# Side-chain replacements in an antibody Fv directed at a Ruminococcus thioredoxin family protein

## The starting design

The starting design was a 231-residue antibody Fv modelled against a thioredoxin family protein from Ruminococcus. All structures here are predictions, and outcomes reflect computed interface scores, not measured affinities. Residues are numbered sequentially along each chain.

Target sequence: MLLLPVIEIRGNSKEIFNNKDLYIVDFYASWCNPCKILLPTIEEVGRKENITIYKCNIDDNTELTKNFHIMSVPTLVFVKDGQEMKRLSGVHSKDEILTEYYSLRDSEL

Starting design: VH: EVQLQQSGTVLARPGASVKMSCKASGYTFTNYAMHWVKQRPGQGLEWIGTISPRSGVTSYNQKFKGKAKLTAVTSASTAYMEVSSLTNEDSAVYYCTRGGYYGDGLEDYWGQGTSVTVSS VL: DVLMTQTPLSLPVSLGDQASISCRSSQSLSYENVNDGLEWYLQKPGQSPKLLIYKISNRYSGVPDRFSGSGSGTDFTLKISRVEAEDLGVYYCFQNLLTYTFGGGTKLEIK

Structure prediction before any mutation:
Amino acid sequence: MLLLPVIEIRGNSKEIFNNKDLYIVDFYASWCNPCKILLPTIEEVGRKENITIYKCNIDDNTELTKNFHIMSVPTLVFVKDGQEMKRLSGVHSKDEILTEYYSLRDSEL
Amino acid sequence: EVQLQQSGTVLARPGASVKMSCKASGYTFTNYAMHWVKQRPGQGLEWIGTISPRSGVTSYNQKFKGKAKLTAVTSASTAYMEVSSLTNEDSAVYYCTRGGYYGDGLEDYWGQGTSVTVSS
Amino acid sequence: DVLMTQTPLSLPVSLGDQASISCRSSQSLSYENVNDGLEWYLQKPGQSPKLLIYKISNRYSGVPDRFSGSGSGTDFTLKISRVEAEDLGVYYCFQNLLTYTFGGGTKLEIK
């Protein structure tokens, strides 16, 4: 399926928990310039690797942000079957993100 | 007019904690992040961290993780910073600022600074 | 963390001179989808810092046009075409792209 896999979350939507596959949540803020540097990498990971990435503005999704216990931005949270598997804080390269993603996808547990 | 009014001078002993305040007025407090900056006597400026008053989410300089704690009380339009386990290295002027251009901001507002002196 | 290195540390001048202050970052600050976040501040004695230049070269409101900023990548410069007494103080560069880092400061002072 060749869709736009980078999806903005609005209004504390919990629809992301209906997705049982492995996906990434990108927690960011408009005041966070490192988050803007990460954005091209997020778009490339999503588009070229067909990985679902949800973008979550922490100031527009305060309940969801609290539920994930987000303490800093940017933060990438890797989620499978509704459960957090790993998180990465700060700016990361495409290769670093993909290494974590495929490690988790290929894990038997 | 936008104002950031900081709490007064603190004299503290090593090992104690200090909590200082930055009261904002003249704008919608929850619409802007608040930054904290340290300046030791005769030294340059160091960014400590940033807090979003709306979400409570922070971003810290790694050097200050565990040393500084940023909070905000939106009903009082006040940001706070607590500095713990004080040593002589913590003697400084501390600024709150809604300043500089980061993201889409074009406004530059700084508090007057809070002086902290740690003495044995 | 991105290290911001300013030179010189002290810059003695006569009034009316041109002054030039250099700032070098340990990593490039040039990113294709982000406005460059290199800023310059002036701190006069007994005052909090004040913004002079944002996005490398844009003067903040009320800043005289004798101040100009330039640069890209890792190398940035602030120039003052004719130094006046009100320009004396400590100048800081600041990057807001890869966390937030100030340079060590450059003191502009009279010879």

Heavy-chain Ala33, Thr50, Ser52, Ser59 and Tyr102 surrounded the target's Trp31. In CDR-H2, Ser52 and Ser55 hydrogen-bonded to target Asp59, and Thr58 to the backbone of target Met71. Light-chain Tyr31, Leu97 and Leu98 rested against Ile37, on a target helix.

## Light-chain Thr99 to Leu

Replacing light-chain Thr99 with Leu gave a candidate that scored below the starting design. This CDR-L3 threonine had only grazed target Pro34. The candidate could not be placed reliably, so contacts did not explain the decline.

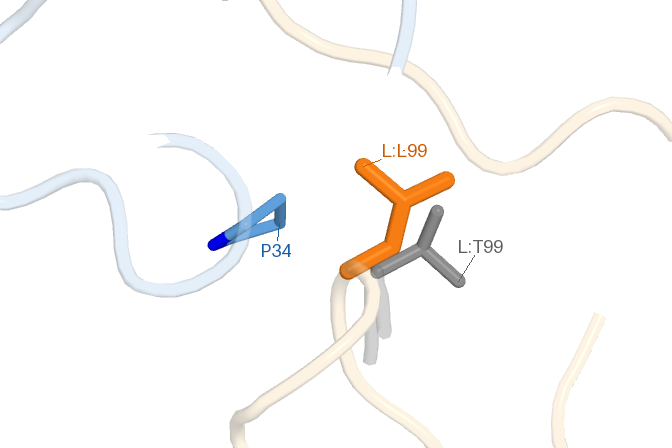
Light-chain Thr99 to Leu near target Pro34, with the old side chain gray, the new one orange and target residues blue. Throughout, dashed lines are the polar contacts of just the one model drawn; the text follows the consensus of the predictions, so the two can differ.

## Heavy-chain Arg54 to Ile

Heavy-chain Arg54 to Ile also scored below the running best, still the starting design. Arginine had lain against target Asp59 and Thr62, and the variant's placement was uncertain. A branched hydrocarbon probably suited this polar, acidic patch less well than a flexible cation.

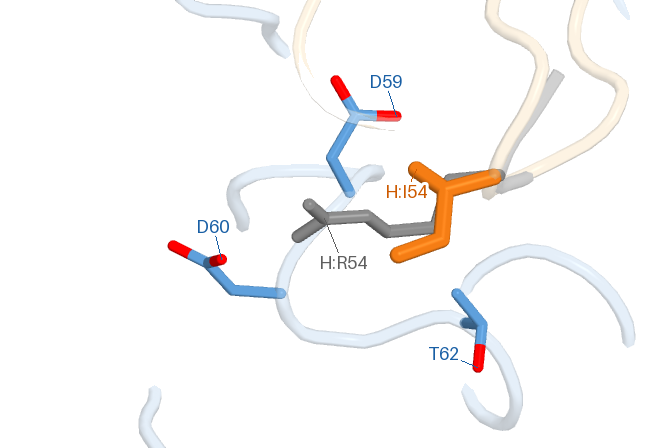
Heavy-chain Arg54 to Ile beside target Asp59, Asp60 and Thr62.

## Light-chain Tyr31 to Leu and Asn96 to Gln

Together, light-chain Tyr31 to Leu and Asn96 to Gln scored below the running best. Tyr31 had touched target Ile37, and the backbone of Asn96 had hydrogen-bonded to target Asn33. No dependable model emerged, and neither replacement could be blamed individually.

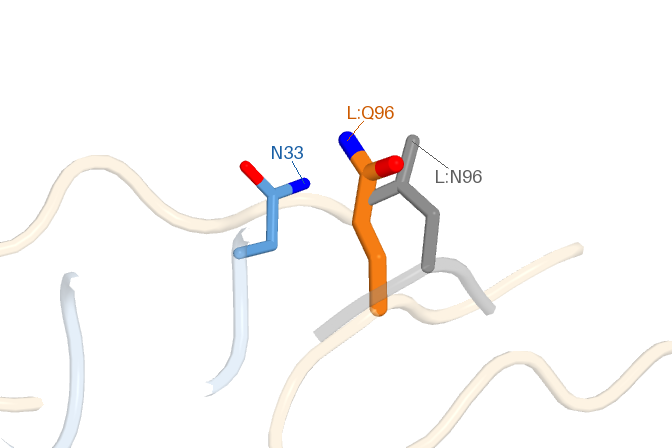
Light-chain Asn96 to Gln near target Asn33.

## Heavy-chain Ala33 to Met and Ser55 to Phe

The candidate with heavy-chain Ala33 to Met and Ser55 to Phe fell far below the running best. Its orientation was unresolved. Methionine may have crowded target Trp31, which alanine had touched, while phenylalanine lacked the hydroxyl that had bonded to target Asp59.

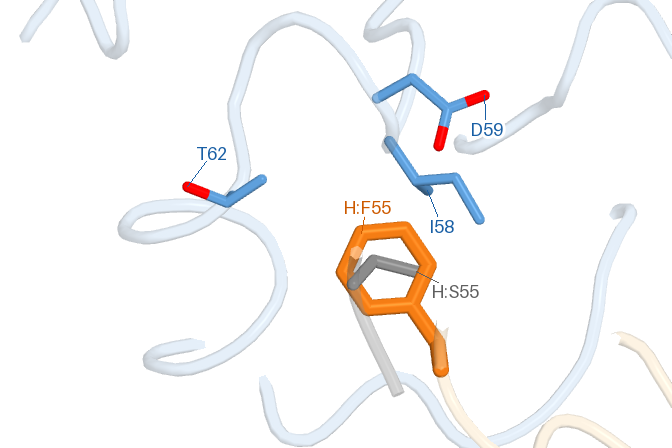
Heavy-chain Ser55 to Phe beside target Ile58, Asp59 and Thr62.

## Light-chain Leu97 to Val

Light-chain Leu97 to Val scored about level with the running best and was not kept. Leucine had leaned on target Ile37, whereas the shorter valine only brushed Asn33, Pro34 and Ile37. That leucine contact apparently contributed little in this pose.

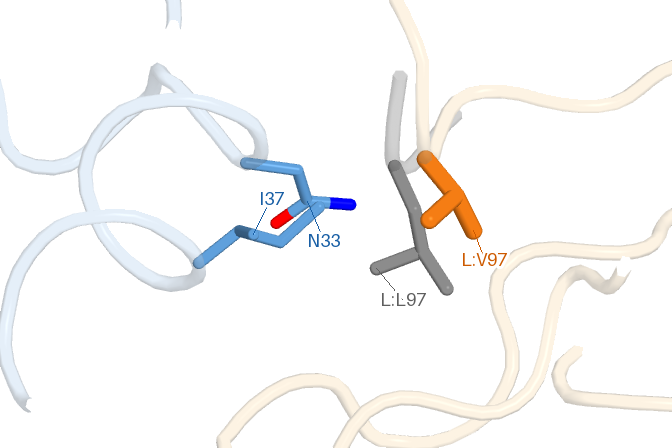
Light-chain Leu97 to Val near target Asn33 and Ile37.

## Heavy-chain Arg54 to Lys and Val57 to Phe, light-chain Tyr31 to Leu

Combining heavy-chain Arg54 to Lys and Val57 to Phe with light-chain Tyr31 to Leu scored far above the running best, and all three were carried forward. Lys54 stayed against target Asp59 and formed a salt bridge with Asp60. Where Val57 had reached target Ile58, Ser72 and Val73, the phenyl ring spanned Trp31, Ile58, Thr65, Ile70, Met71 and Ser72. Light-chain Leu31 met target Val91 instead of Ile37.

The pose shifted. Heavy-chain Ser59 gained a hydrogen bond to the target's Met71 backbone, while light-chain Asn96 and Tyr100 lost their hydrogen bonds and Leu98 left target Ile37. Charge pairing and fuller coverage of a largely nonpolar patch plausibly outweighed these losses, although no single replacement could be credited.

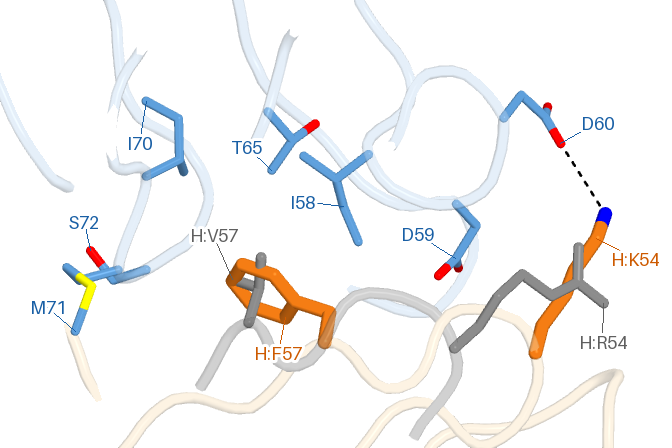
Heavy-chain Val57 to Phe and Arg54 to Lys among target Ile58, Asp59, Asp60, Thr65, Ile70, Met71 and Ser72.

## Heavy-chain Ser52 to Ala and Phe57 to Ile, light-chain Leu97 to Tyr

Heavy-chain Ser52 to Ala and Phe57 to Ile, with light-chain Leu97 to Tyr, scored far below the new running best. No trustworthy placement was found. The candidate lacked both the hydroxyl bonded to target Asp59 and the broad aromatic ring, and it added bulk where leucine had met target Ile37. Any of these could have mattered.

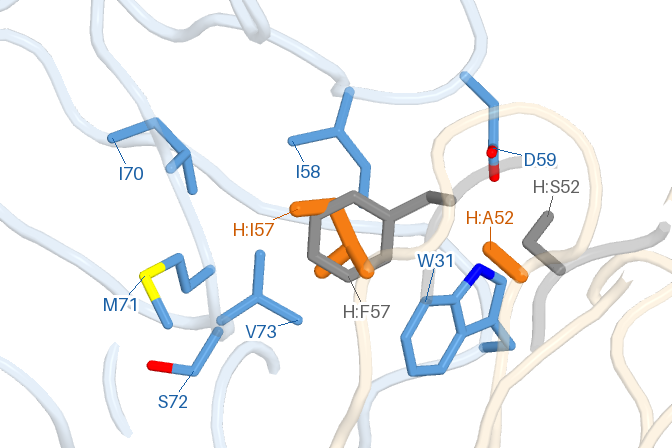
Heavy-chain Phe57 to Ile and Ser52 to Ala near target Trp31, Ile58, Asp59 and Ile70.

## Heavy-chain Ser55 to His and Tyr102 to Asp

With heavy-chain Ser55 to His and Tyr102 to Asp, the score dropped far below the running best. The resulting model was unreliable. Histidine may have been too large for serine's place against target Asp59, and aspartate put a charge where a CDR-H3 ring had contacted target Trp31.

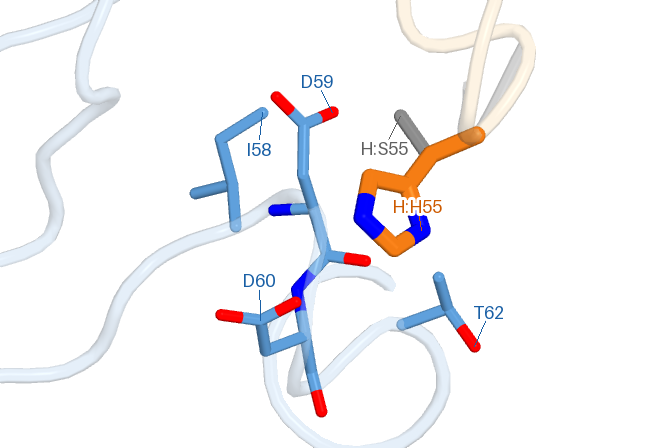
Heavy-chain Ser55 to His, laid onto the earlier design's pose, near target Ile58, Asp59, Asp60 and Thr62.

## Heavy-chain Ser55 to Asp and Tyr101 to Leu

Pairing heavy-chain Ser55 to Asp with Tyr101 to Leu likewise scored far below the running best. The arrangement remained uncertain, but a carboxylate would be expected to repel target Asp59, serine's former partner. Tyr101 had touched target Asn33, and its share in the decline was unknown.

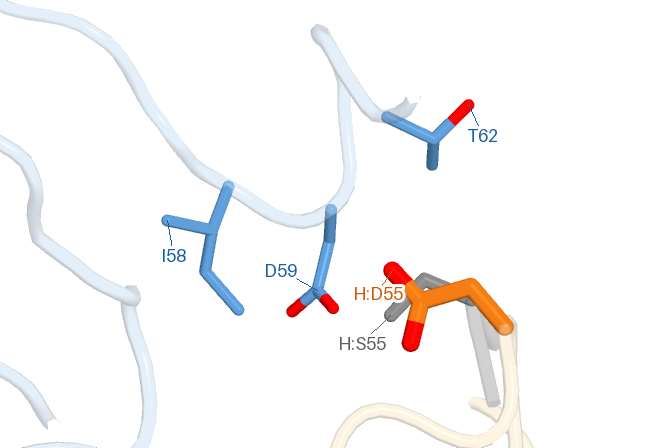
Heavy-chain Ser55 to Asp beside target Ile58, Asp59 and Thr62.

## Heavy-chain Ser55 to Thr

Heavy-chain Ser55 to Thr, made alone, scored far below the running best. Threonine preserved the hydrogen bond and contact with target Asp59 and also touched Thr62, so the contacts did not account for the drop. Every substitute tried here was larger than serine, suggesting limited room or a loop shape sensitive to bulk.

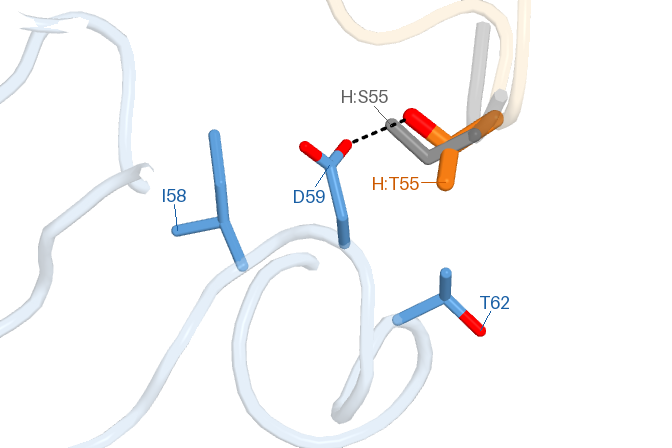
Heavy-chain Ser55 to Thr beside target Ile58, Asp59 and Thr62.

## Heavy-chain Phe57 to Val and Glu107 to Asp, light-chain Leu31 to His

A candidate carrying heavy-chain Phe57 to Val and Glu107 to Asp, plus light-chain Leu31 to His, came in far below the running best. Valine reached target Val73 but lost Trp31, Thr65 and Met71. Light-chain His31 left target Val91 and merely skimmed Ile37, and neither acid at heavy-chain 107 made a stable contact.

The pose moved, breaking heavy-chain Lys54's salt bridge, and heavy-chain Thr58 took over from Ser59 in bonding to target Met71. Reduced nonpolar contact and the lost charge pair probably contributed.

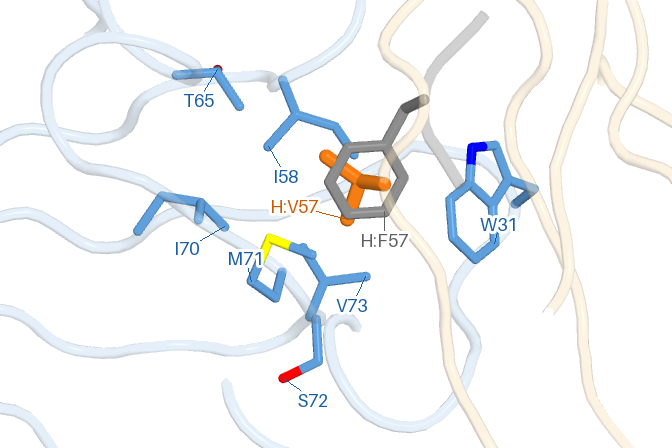
Heavy-chain Phe57 to Val among target Trp31, Ile58, Thr65, Ile70, Met71, Ser72 and Val73.

## Light-chain Asn96 to Gln

On its own, light-chain Asn96 to Gln scored above the running best and was retained. Asparagine had been only marginally in touch with target Asn33 and Pro34. Glutamine, one methylene longer, lay against Asn33 and hydrogen-bonded to it, so extra reach probably helped. The same replacement had been part of a lower-scoring pair on the starting design, suggesting that its value depended on context.

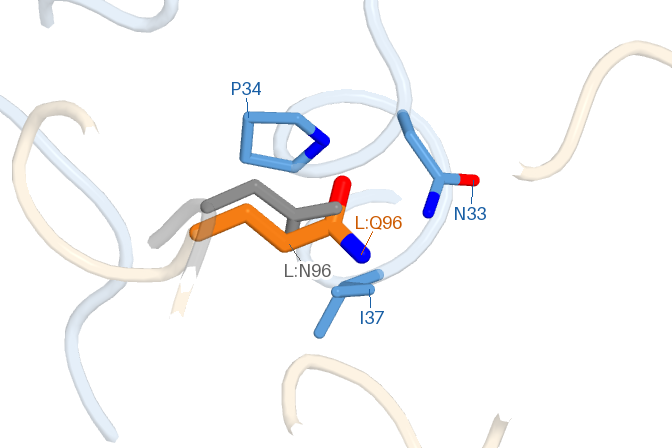
Light-chain Asn96 to Gln near target Asn33, Pro34 and Ile37.

## Heavy-chain Phe57 to Val, light-chain Gln96 to Asn and Leu97 to Phe

Heavy-chain Phe57 to Val, alongside light-chain Gln96 to Asn and Leu97 to Phe, scored far below the running best. The complex was poorly defined. The candidate gave up the heavy-chain ring and the longer light-chain amide. It also enlarged Leu97, which by then contacted target Ile37 and Val91 and shared a backbone hydrogen bond with Val91.

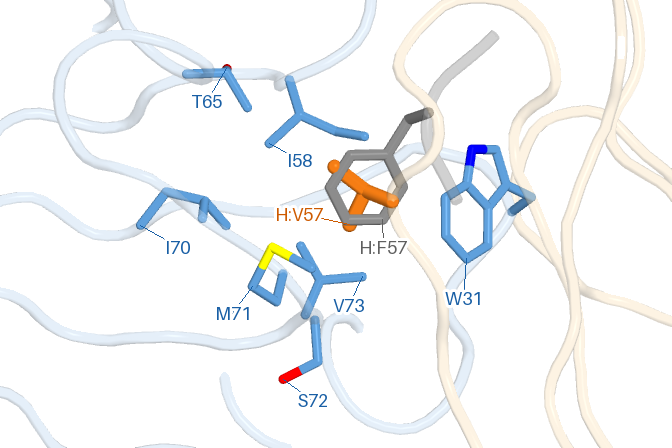
Heavy-chain Phe57 to Val near target Trp31, Ile58, Thr65 and Ile70.

## Heavy-chain Tyr101 to His and light-chain Val34 to Asn

Heavy-chain Tyr101 to His with light-chain Val34 to Asn lifted the score above the running best, and both were kept. His101 touched target Asn33 more lightly than tyrosine had, and light-chain 34 had no persistent contact before or after.

The benefit therefore seemed indirect. Heavy-chain Tyr102 gained contact with target Ile37 and a hydrogen bond from its backbone to target Asn33. Light-chain Glu32 no longer sat near the like-charged target Glu44, although light-chain Asp36 lost contact with Ile37. The two replacements' contributions could not be separated.

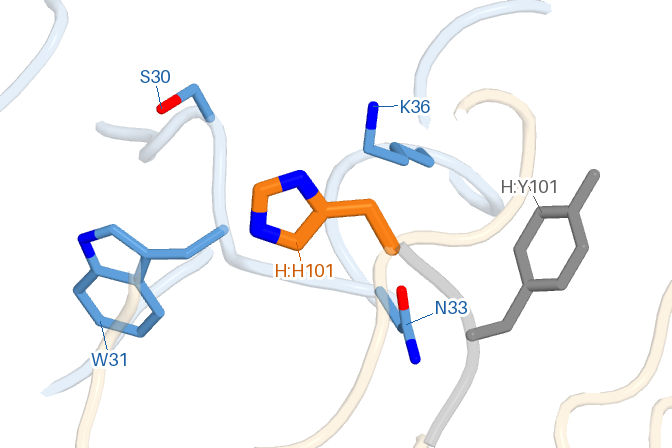
Heavy-chain Tyr101 to His near target Ser30, Trp31, Asn33 and Lys36.

## Heavy-chain Tyr32 to Arg and Tyr102 to Ala, light-chain Leu31 to Asp

Heavy-chain Tyr32 to Arg and Tyr102 to Ala, combined with light-chain Leu31 to Asp, scored far below the running best. Arg32, like tyrosine, only grazed target Trp31. Ala102 lost the interactions with target Asn33 and Ile37 and just brushed Ser30. Light-chain Asp31 did not hold target Val91, and neighbouring Glu32 lost its hydrogen bond to the target's Lys94 backbone. Removing two hydrophobic contacts offered a likely explanation.

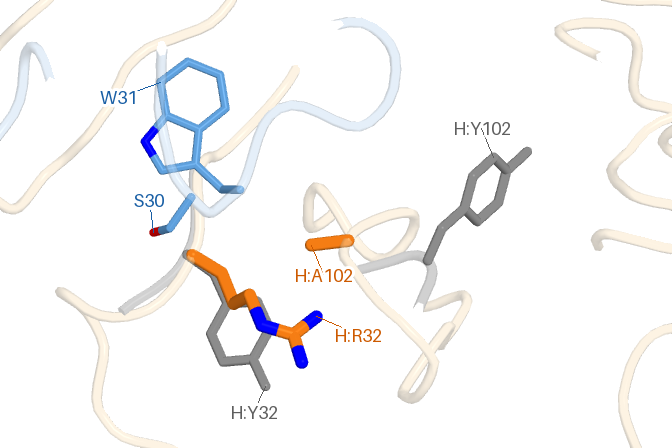
Heavy-chain Tyr102 to Ala and Tyr32 to Arg near target Ser30 and Trp31, with the old binder laid onto the new pose.

## Heavy-chain Lys54 to Gly and Phe57 to Val, light-chain Gln96 to Asn

The score for heavy-chain Lys54 to Gly and Phe57 to Val, with light-chain Gln96 to Asn, was far below the running best. Its geometry could not be established. Glycine could not pair with target Asp60, valine offered less surface than the ring, and asparagine shortened a side chain then resting on target Pro34.

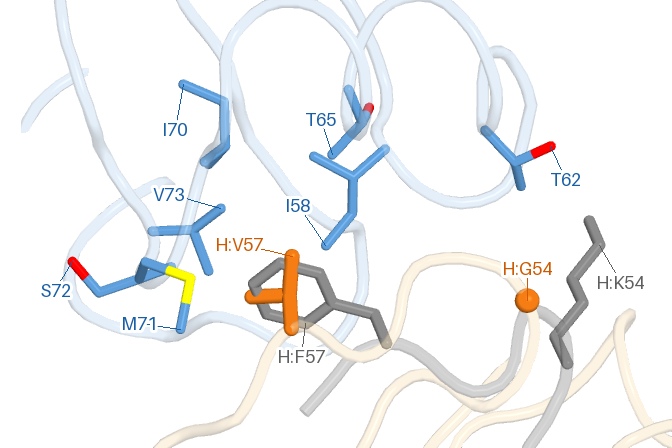
Heavy-chain Phe57 to Val and Lys54 to Gly near target Ile58, Thr62, Thr65 and Ile70.

## Heavy-chain Asp104 to Asn

Heavy-chain Asp104 to Asn scored below the running best. Neither residue steadily touched the target, but heavy-chain Tyr102 lost its backbone hydrogen bond to target Asn33 while gaining contact with Lys36. The aspartate may have helped position CDR-H3.

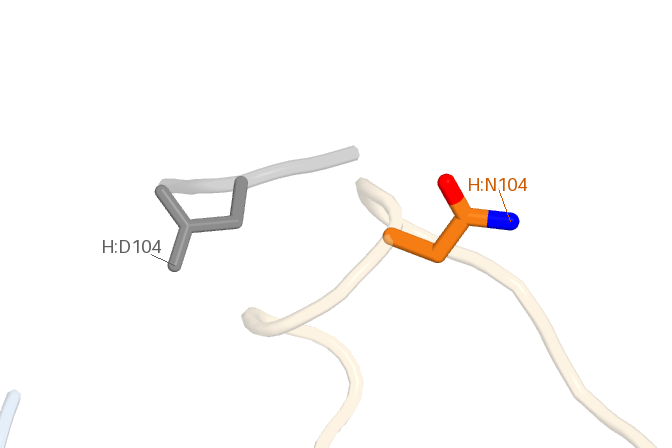
Heavy-chain Asp104 to Asn, with the old binder laid onto the new pose and no target residue close enough to draw.

## Heavy-chain His101 to Tyr, light-chain Leu31 to His and Gln96 to Asn

Heavy-chain His101 to Tyr with light-chain Leu31 to His and Gln96 to Asn scored far below the running best. All three gained contacts. Tyr101 met target Asn33 and Lys36, bonding to the latter through its backbone. His31 kept target Val91, added Ile37 and hydrogen-bonded to Thr41, while Asn96 bonded to target Asn33 in place of glutamine's contact with Pro34. However, heavy-chain Tyr102 exchanged its hold on target Asn33 and Ile37 for Trp31, which may have outweighed those additions.

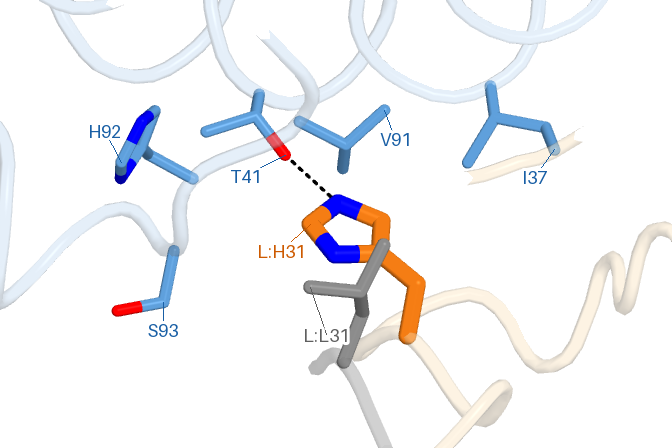
Light-chain Leu31 to His near target Ile37, Thr41, Val91, His92 and Ser93.

## The final design and what the target favors

The best design overall arose from heavy-chain Tyr101 to His and light-chain Val34 to Asn. It also carried heavy-chain Lys54 and Phe57 and light-chain Leu31 and Gln96. It scored far above the start, with a confidently predicted interface.

Final design: VH: EVQLQQSGTVLARPGASVKMSCKASGYTFTNYAMHWVKQRPGQGLEWIGTISPKSGFTSYNQKFKGKAKLTAVTSASTAYMEVSSLTNEDSAVYYCTRGGHYGDGLEDYWGQGTSVTVSS VL: DVLMTQTPLSLPVSLGDQASISCRSSQSLSLENNNDGLEWYLQKPGQSPKLLIYKISNRYSGVPDRFSGSGSGTDFTLKISRVEAEDLGVYYCFQQLLTYTFGGGTKLEIK

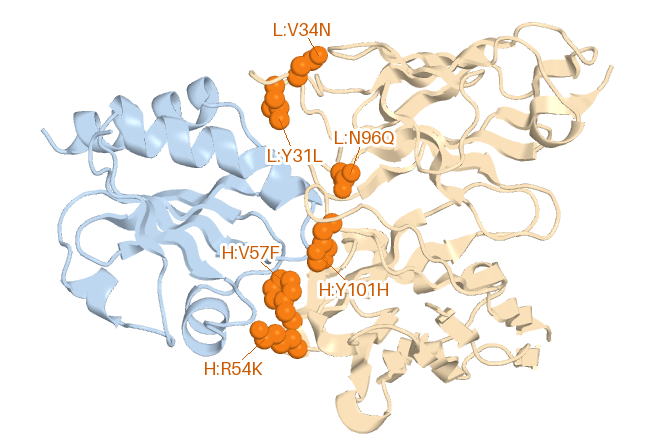
The final complex, with the target pale blue, the binder pale orange and side chains that differ from the start as orange spheres.

On the heavy chain, the predictions favored an aromatic ring at 57 over the target's Trp31, Ile58 and Ile70 patch, and lysine at 54 beside Asp60. Serines at 52 and 55 bonded to target Asp59, while small Ala33 and Thr50 lay against target Trp31. In CDR-H3, they favored Tyr102 against target Asn33 and Ile37, accompanied by His101 and Asp104.

On the light chain, they favored leucines at 31 and 97 against target Val91 and glutamine at 96 near target Asn33 and Pro34, with Glu32 bonded to the target's Lys94 backbone.

Single replacements argued against heavy-chain Ile54, Thr55 and Asn104, and against light-chain Leu99 in the starting design. Combined replacements suggested, less directly, avoiding other bulky or acidic residues at heavy-chain 55, loss of the rings at heavy-chain 57 and 102, and polar residues at light-chain 31.